# Design review: a nanobody against beta-microseminoprotein

The target is avian beta-microseminoprotein: YCFQKINRPGESDEGCILDGKLYPFGEISRTENCYRCSCSRDAMRCCTLFHTPVGYNKEKCKVVFNKESCNYDVVQKDDPSKECFVYSRV

Starting nanobody (VHH), numbered sequentially along the chain: EVQLVESGGGLVQAGGSLRLFCAASGFTLSSYNTAWLRQAPGKRREWVAMIDRSGDLFYADSVKDRFTISRDNAKNTVSLQMNSLKPEDTAIYFCAAITGTGFQIPELYEHWGQGTQVTVSS

This is the structural model for those sequences.
Amino acid sequence: YCFQKINRPGESDEGCILDGKLYPFGEISRTENCYRCSCSRDAMRCCTLFHTPVGYNKEKCKVVFNKESCNYDVVQKDDPSKECFVYSRV
Amino acid sequence: EVQLVESGGGLVQAGGSLRLFCAASGFTLSSYNTAWLRQAPGKRREWVAMIDRSGDLFYADSVKDRFTISRDNAKNTVSLQMNSLKPEDTAIYFCAAITGTGFQIPELYEHWGQGTQVTVSS
């Protein structure tokens, strides 16, 4: 999915700041939090590089983001070393 | 105890404006990323706008240039100014708080209000 971040006036003359990091004007193929972005003076428009789990047991399982793989894992709340079944992603 | 309470919902004509408010108690909103999400009848809950801890503003494409999110740290409130309202904006609007990434994913939000109804008639 995609979103727009509104840059503050005078925030940076050198690029966009997202999550405390400076990115240059133009196209950014992957940010630290796994977005593909375009950065202009007024705004930064980003889309996710990952799909989000939506079909799983929400009482026994939790979603954990892995920045290295740019992916969400779905793990057991009682034992995060064990995965949960995921039947749909968006 | 942590609570979020929405207000300001109602019936409005298409092209009109409405302002929603979210008051927090039991925690400081500036310590969280705070967002508005909405759910139309028969649809999945979807993210609308977010103000992060540092005060940066984030908008879904469907509402950019029409909606403005803001935070009042002194009153511990977040508001959503909704202009140029369309019938497709009709939904229950929720205020919610998150500390991590994935602010567009409803399942990752940690605190939720009860919601306030917004109805836009043609």

All structures are computed, and each substitution's effect is inferred from a model's assessment of the interface, not measured.

## 1. D56Q

D56Q, in the binder's CDR2, gives much lower predicted affinity than the starting design, which remains the template. Asp56 lies against target Lys5 and forms a salt bridge with target Arg8, although the target's acidic Glu11 is close by. The model cannot place the mutant reliably. Glutamine is longer and uncharged, and either difference could disturb the fit.

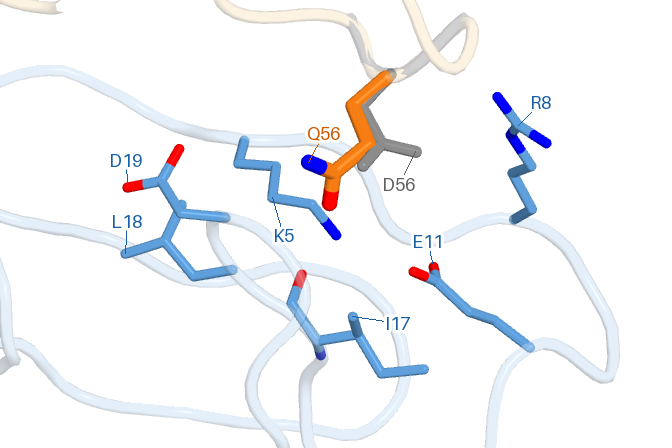
D56Q is overlaid on the template's pose, with the old side chain gray, the new one orange and target residues, including Lys5, Arg8 and Glu11, blue. The close-ups each come from a single predicted structure, whose polar contacts are dashed; some don't hold up in repeat predictions, and the text doesn't count them.

## 2. D56G and L57D

With D56G and L57D in CDR2, the nanobody is far less likely to bind, by the model. In the template, Leu57 rests on target Ile6, and their backbones share a hydrogen bond. The mutant has no dependable pose. Glycine cannot bridge to target Arg8, and aspartate is a poor partner for isoleucine, so both substitutions may contribute.

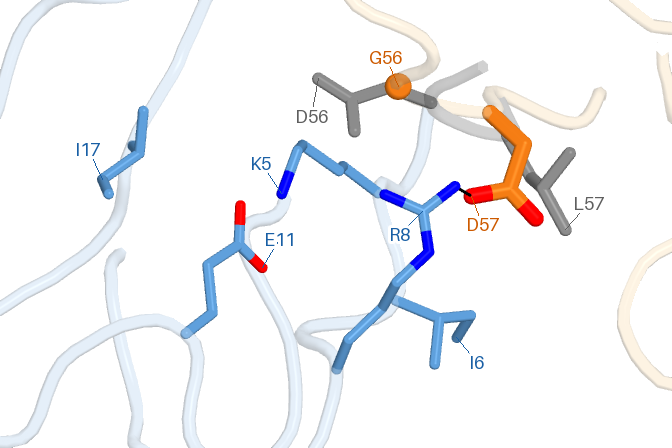
D56G and L57D are shown with target Lys5, Ile6, Arg8 and Glu11.

## 3. L57R and I105V

Pairing L57R in CDR2 with I105V in CDR3 lowers predicted affinity. The template's Leu57 touches target Ile6, while its Ile105 meets target Thr52 and Tyr72. Adding charge at one hydrophobic contact and trimming the other could weaken both, but the mutant's placement is uncertain and the effects cannot be separated.

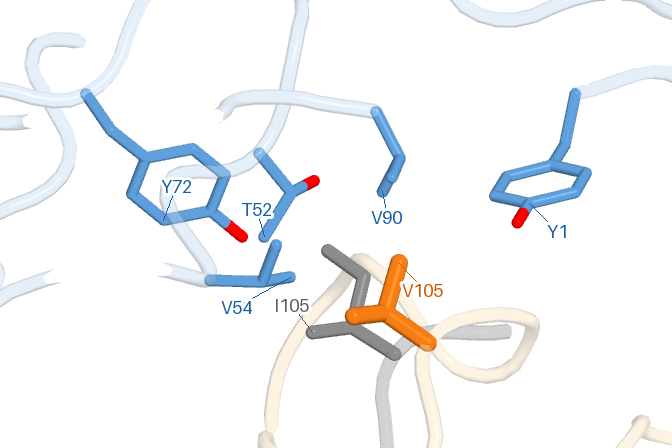
I105V is shown with target Thr52, Val54 and Tyr72.

## 4. T101W and L108I

The CDR3 substitutions T101W and L108I leave predicted affinity about the same and are not kept. Binder Thr101 only grazes target Asn33, whereas tryptophan spreads over target Asp19, Asn33, Phe50 and Phe65 and makes a backbone hydrogen bond to Tyr72. Binder Ile108 also reaches that tyrosine, where leucine had no steady contact.

However, the nanobody shifts, losing its backbone bond to target Ile6 and contacts with target Phe3 and Leu18. The gains and losses appear to cancel.

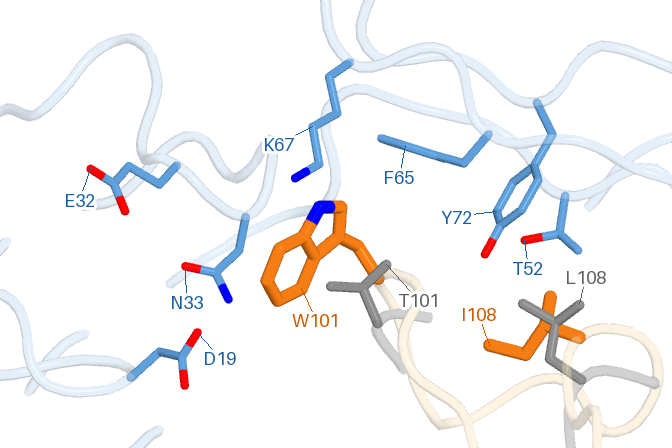
T101W and L108I appear among target Asp19, Asn33, Phe65 and Tyr72.

## 5. L57Y

By the model, L57Y alone makes the nanobody less likely to bind. Tyrosine replaces the CDR2 leucine that sits on target Ile6, and no trustworthy pose emerges. Given the results of the mutants carrying aspartate or arginine here, the position may prefer a modest aliphatic side chain.

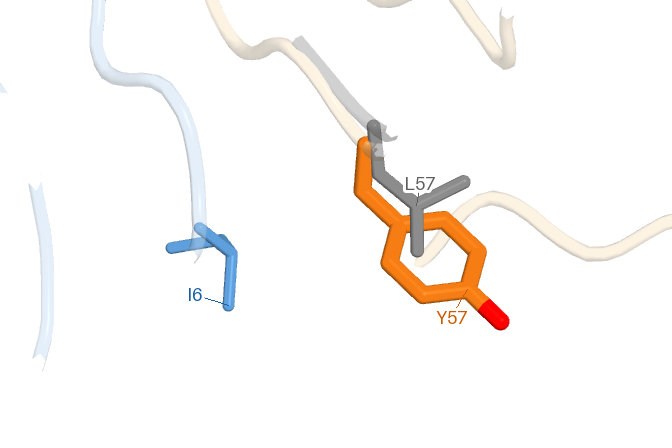
L57Y is shown beside target Ile6.

## 6. F58W and Q104M

Predicted affinity is higher with F58W in CDR2 and Q104M in CDR3, and this mutant becomes the template. Trp58 retains phenylalanine's contacts with target Phe3, Lys5 and Leu18 and adds Gln4 and Met44. Where binder Gln104 met only target Tyr1, methionine also reaches Phe3, Tyr35 and Thr48.

The pose shifts, giving binder Asp56 a salt bridge to target Lys5 while breaking the backbone bond to target Ile6. A broader ring and a flexible nonpolar chain plausibly cover this aromatic surface better, though neither can be credited alone.

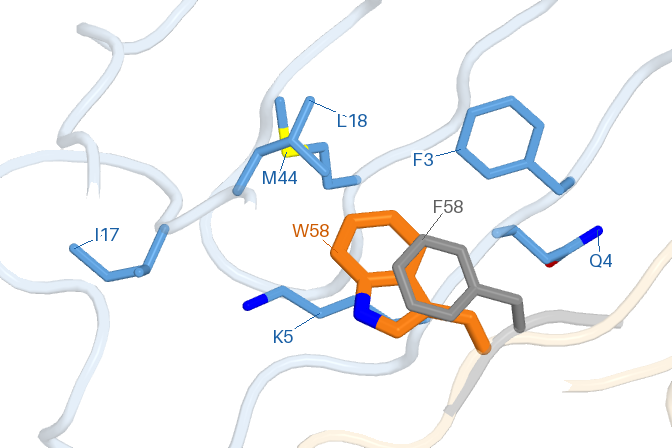
F58W is shown with target Phe3, Gln4, Lys5, Leu18 and Met44.

## 7. F103V and E107W

A mutant carrying F103V and E107W in CDR3 has far lower predicted affinity than the new template. Binder Phe103 normally nestles against target Phe3, Leu18 and Tyr35, and binder Glu107 hydrogen-bonds to target Tyr72. The model finds no convincing arrangement for the mutant. Valine may be too small for the hydrophobic patch, although the bulky tryptophan could also be responsible.

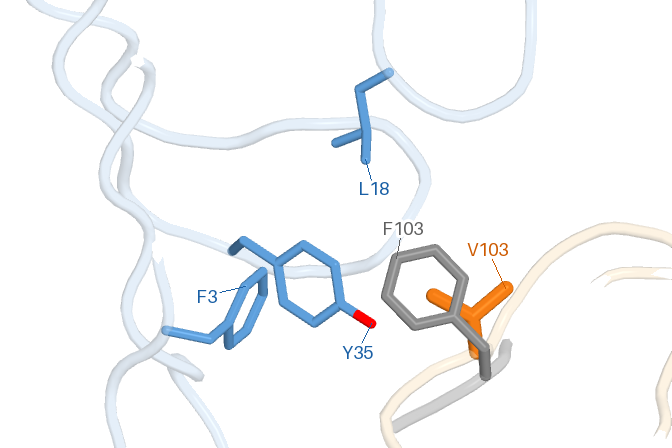
F103V is shown with target Phe3, Leu18 and Tyr35.

## 8. T101A and F103K

Together, T101A and F103K make binding far less likely, by the model. The template's Thr101 touches target Asp19 and hydrogen-bonds with Asn33 and Tyr35, while alanine holds no steady contact. Binder Lys103 abandons the hydrophobic patch for a salt bridge with target Asp19, and the nanobody moves. The new charge pair apparently cannot repay what CDR3 loses.

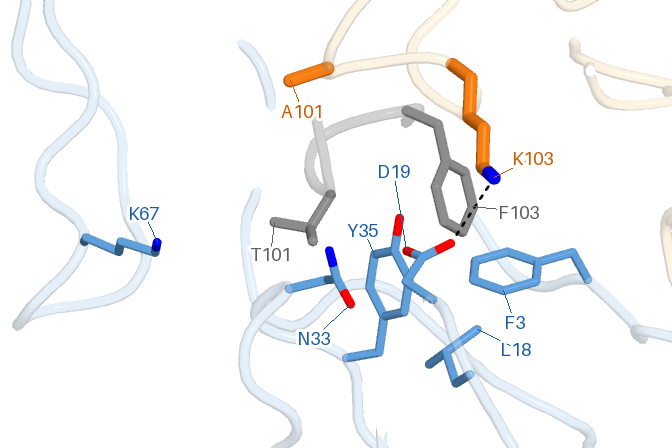
T101A and F103K appear with target Phe3, Leu18, Asp19, Asn33 and Tyr35.

## 9. F103I

On its own, F103I lowers predicted affinity. Phenylalanine spans target Phe3, Leu18 and Tyr35, but isoleucine merely brushes Tyr35. Nearby, binder Thr101 gains a hydrogen bond to target Lys67 and loses its backbone bond to Asn33. Hydrophobicity alone seems insufficient at position 103, where the reach and flat face of the ring probably matter.

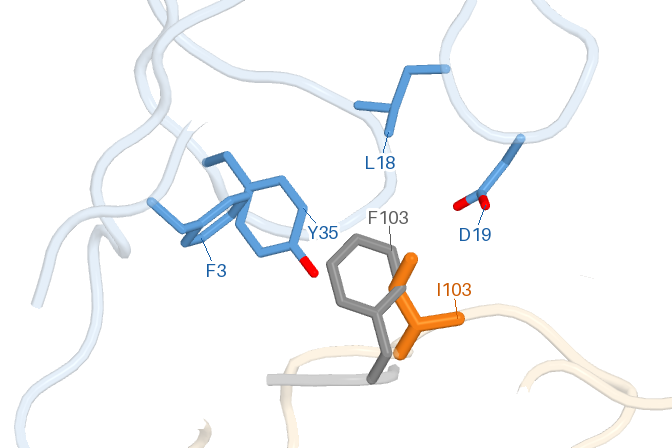
F103I is shown with target Phe3, Leu18, Asp19 and Tyr35.

## 10. G102L and E107Y

With G102L and E107Y in CDR3, the model finds the nanobody more likely to bind, and both enter the template. Gly102 scarcely reached the target, whereas leucine lies against target Asn33 and Phe65. Binder Tyr107 trades glutamate's hydrogen bond to target Tyr72 for contact with Val64 and a hydrogen bond to the Phe65 backbone.

Elsewhere, binder Leu57 regains its backbone bond to target Ile6, while binder Arg53 loses a salt bridge to target Asp19. Better coverage around target Phe65 may explain the gain, but each substitution's share is unknown.

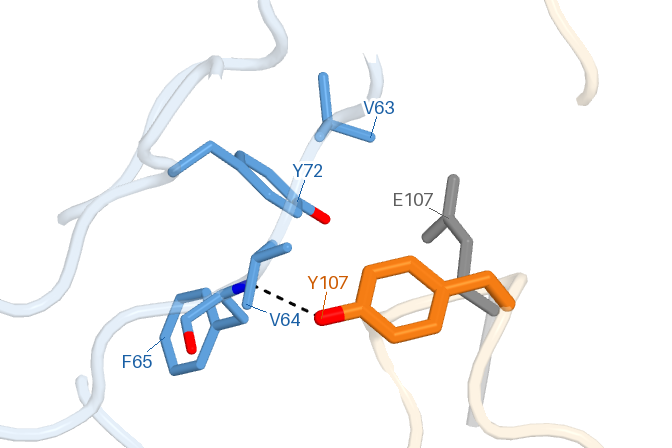
E107Y is shown with target Val63, Val64, Phe65 and Tyr72.

## 11. L102F

L102F raises predicted affinity and is carried into the template. Phenylalanine keeps leucine's contacts with target Asn33 and Phe65 and extends to Cys34 and Lys67. Its binder neighbour Phe103 also picks up contact with target Leu18. This gain belongs to a single substitution, probably because the larger side chain fills the site more fully.

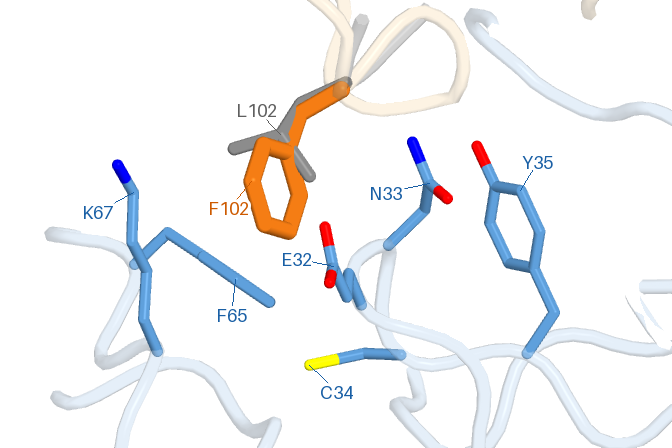
L102F is shown among target Asn33, Cys34, Phe65 and Lys67.

## 12. D56N and T101N

Predicted affinity is essentially unchanged by D56N in CDR2 with T101N in CDR3, so the template stays. Asn56 still lies on target Lys5, and a hydrogen bond to target Arg8 replaces aspartate's salt bridges. Binder Asn101 preserves threonine's contact with target Asp19 and its backbone bond to Asn33.

Negative charge thus seems dispensable at position 56. The contrast with D56Q suggests that length matters, although that mutant came from an earlier template.

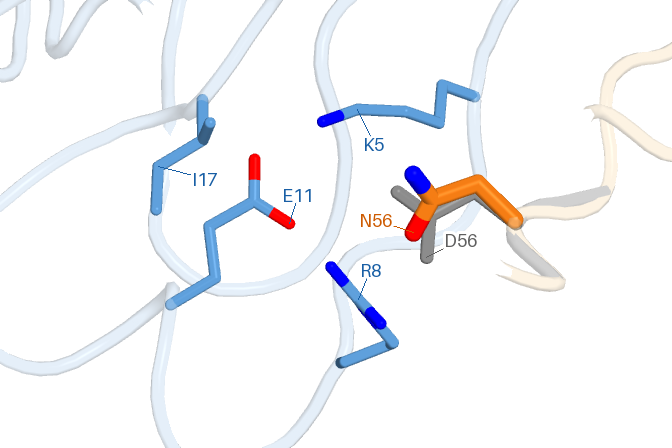
D56N is shown with target Lys5, Arg8 and Glu11.

## 13. T101N and I105D

Combining T101N with I105D leaves the nanobody much less likely to bind, by the model. The template's Ile105 now sits among target Phe50, Phe65 and Tyr72, and the mutant cannot be positioned with confidence. Because T101N is tolerated in the previous mutant, suspicion falls on Asp105, whose charge would be costly to bury among aromatic rings.

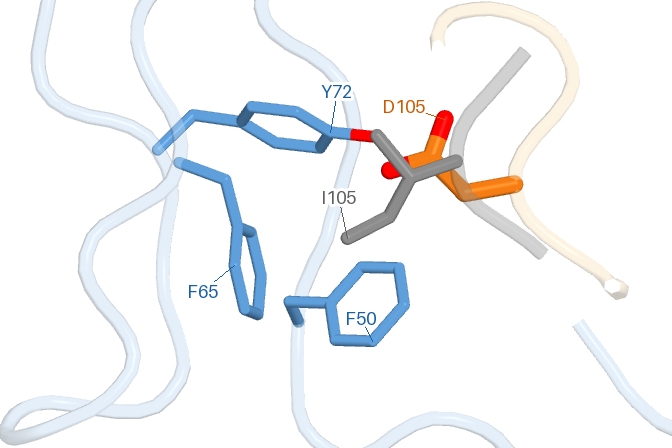
I105D is overlaid on the template's pose beside target Phe50, Phe65 and Tyr72.

## 14. S54T and Y59A

The CDR2 mutant with S54T and Y59A is about as likely to bind as the template, by the model, and is not adopted. Ser54 only skims target Arg8, and threonine makes no lasting contact. Binder Ala59 keeps tyrosine's backbone hydrogen bond with target Gln4 and touches Ile6, while framework Asp61 gains a salt bridge to target Arg45. Position 59 appears to work mainly through its backbone, which would explain why the ring can go.

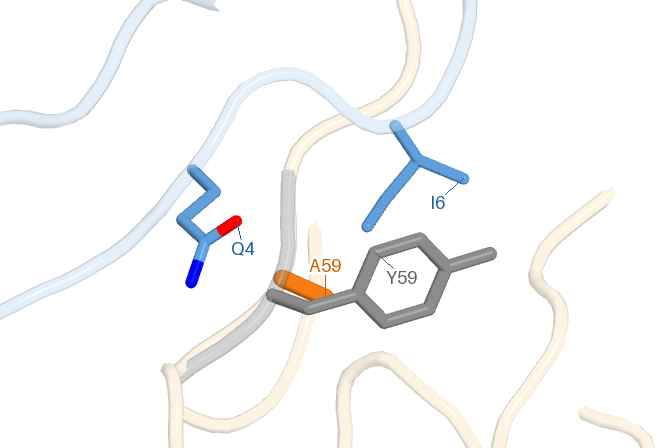
Y59A is shown with target Gln4 and Ile6.

## 15. L57K and F103I

Predicted affinity falls steeply when L57K in CDR2 accompanies F103I in CDR3. Lys57 loses leucine's backbone bond to target Ile6 and only grazes Gln4 and Lys5. Binder Ile103 again gives up the target's Phe3 and Leu18 and hardly reaches Tyr35. F103I is unfavourable alone on an earlier template, and loosening CDR2 probably compounds the damage.

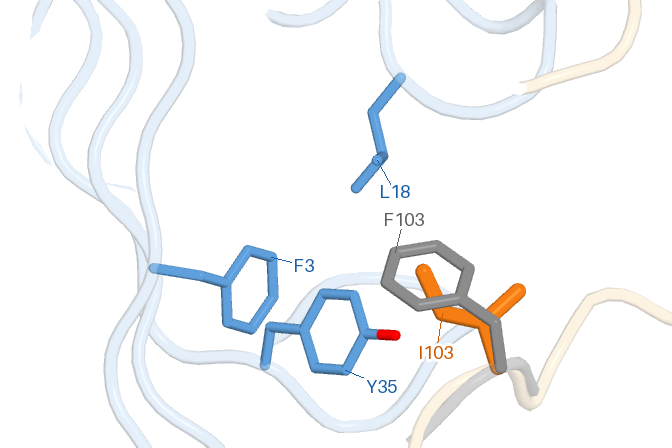
F103I appears beside target Phe3, Leu18 and Tyr35.

## 16. F102L and Y107E

Restoring two earlier CDR3 residues with F102L and Y107E gives much lower predicted affinity. Leu102 holds target Asn33 and Phe65 but no longer reaches Cys34 or Lys67. Binder Glu107 loses tyrosine's hydrogen bond to the target Phe65 backbone and makes only glancing contact with Val63 and Tyr72. Mutant 11 already favours phenylalanine over leucine, and the size of this drop suggests that Tyr107 contributes too.

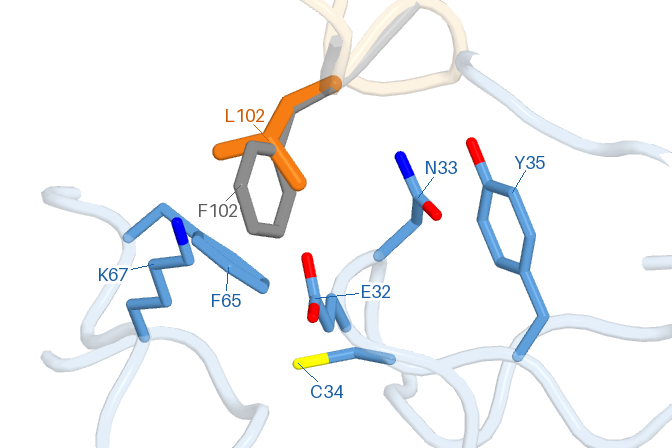
F102L is shown among target Asn33, Cys34, Phe65 and Lys67.

## 17. I105N

The single CDR3 substitution I105N makes binding far less likely, by the model. Isoleucine contacts target Phe50, Phe65 and Tyr72, whereas the asparagine mutant yields no reliable pose. Since asparagine is neutral, charge need not explain the earlier result with I105D. This aromatic cluster seems to require a nonpolar partner.

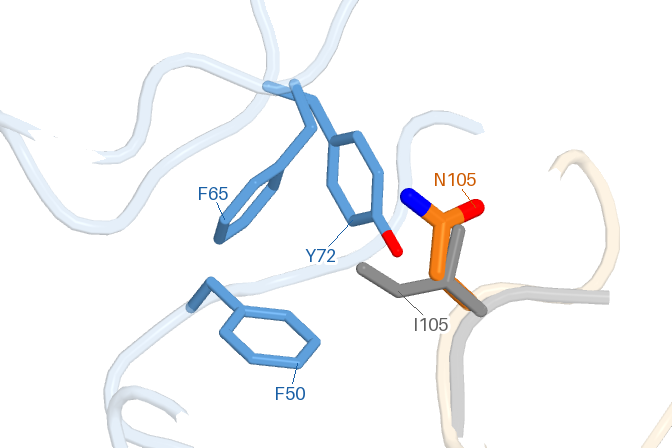
I105N is shown with target Phe50, Phe65 and Tyr72.

## 18. F102M

F102M leaves predicted affinity about level, and the template keeps Phe102. Methionine touches target Asn33 and Phe65 without the ring's contacts to Cys34 and Lys67. Leucine has the same partners as methionine yet fares worse than phenylalanine, so the contacts alone do not explain this result.

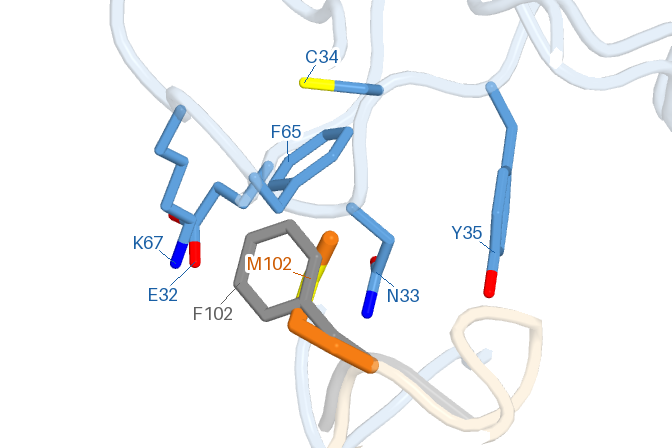
F102M is shown among target Asn33, Cys34, Phe65 and Lys67.

## The final design and what the target favours

The best design is mutant 11, which carries F58W, G102F, Q104M and E107Y relative to the start. Its predicted affinity is far higher than the starting nanobody's, although the model is only moderately confident of the interface.

Final sequence: EVQLVESGGGLVQAGGSLRLFCAASGFTLSSYNTAWLRQAPGKRREWVAMIDRSGDLWYADSVKDRFTISRDNAKNTVSLQMNSLKPEDTAIYFCAAITGTFFMIPYLYEHWGQGTQVTVSS

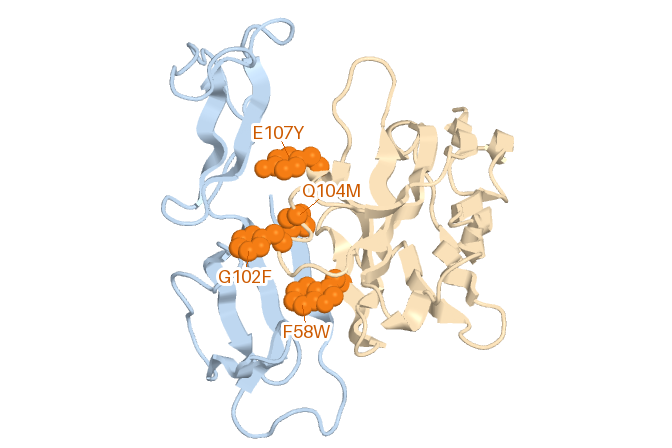
The final complex is shown with the target pale blue, the binder pale orange and the side chains that differ from the start as orange spheres.

The predictions favour a CDR3 that covers the target's aromatic surfaces with well-fitted nonpolar side chains. They prefer phenylalanine at binder position 103, against target Phe3, Leu18 and Tyr35, and isoleucine at 105, against target Phe50, Phe65 and Tyr72. Position 102 does best with phenylalanine or methionine beside target Asn33 and Phe65. Binder Met104 and Tyr107 extend this coverage, though each is tested only alongside another substitution.

In CDR2, the model favours backbone pairing of binder positions 57 and 59 with the target strand bearing Gln4 and Ile6. Leucine is the preferred residue at 57, and binder Trp58, introduced with Met104, lies across the same strand. Position 56 suits a short polar side chain, aspartate or asparagine, facing target Lys5 and Arg8. Binder positions 54, 59 and 101 accept some variation without a predicted gain.

The predictions argue against polar residues at binder position 105, smaller aliphatic or charged residues at 103, and glutamine at 56. They also disfavour tyrosine at 57 and, on the weaker evidence of paired substitutions, charge at that position. Extra contacts do not ensure higher predicted affinity, so each should be weighed against what the rest of the interface gives up.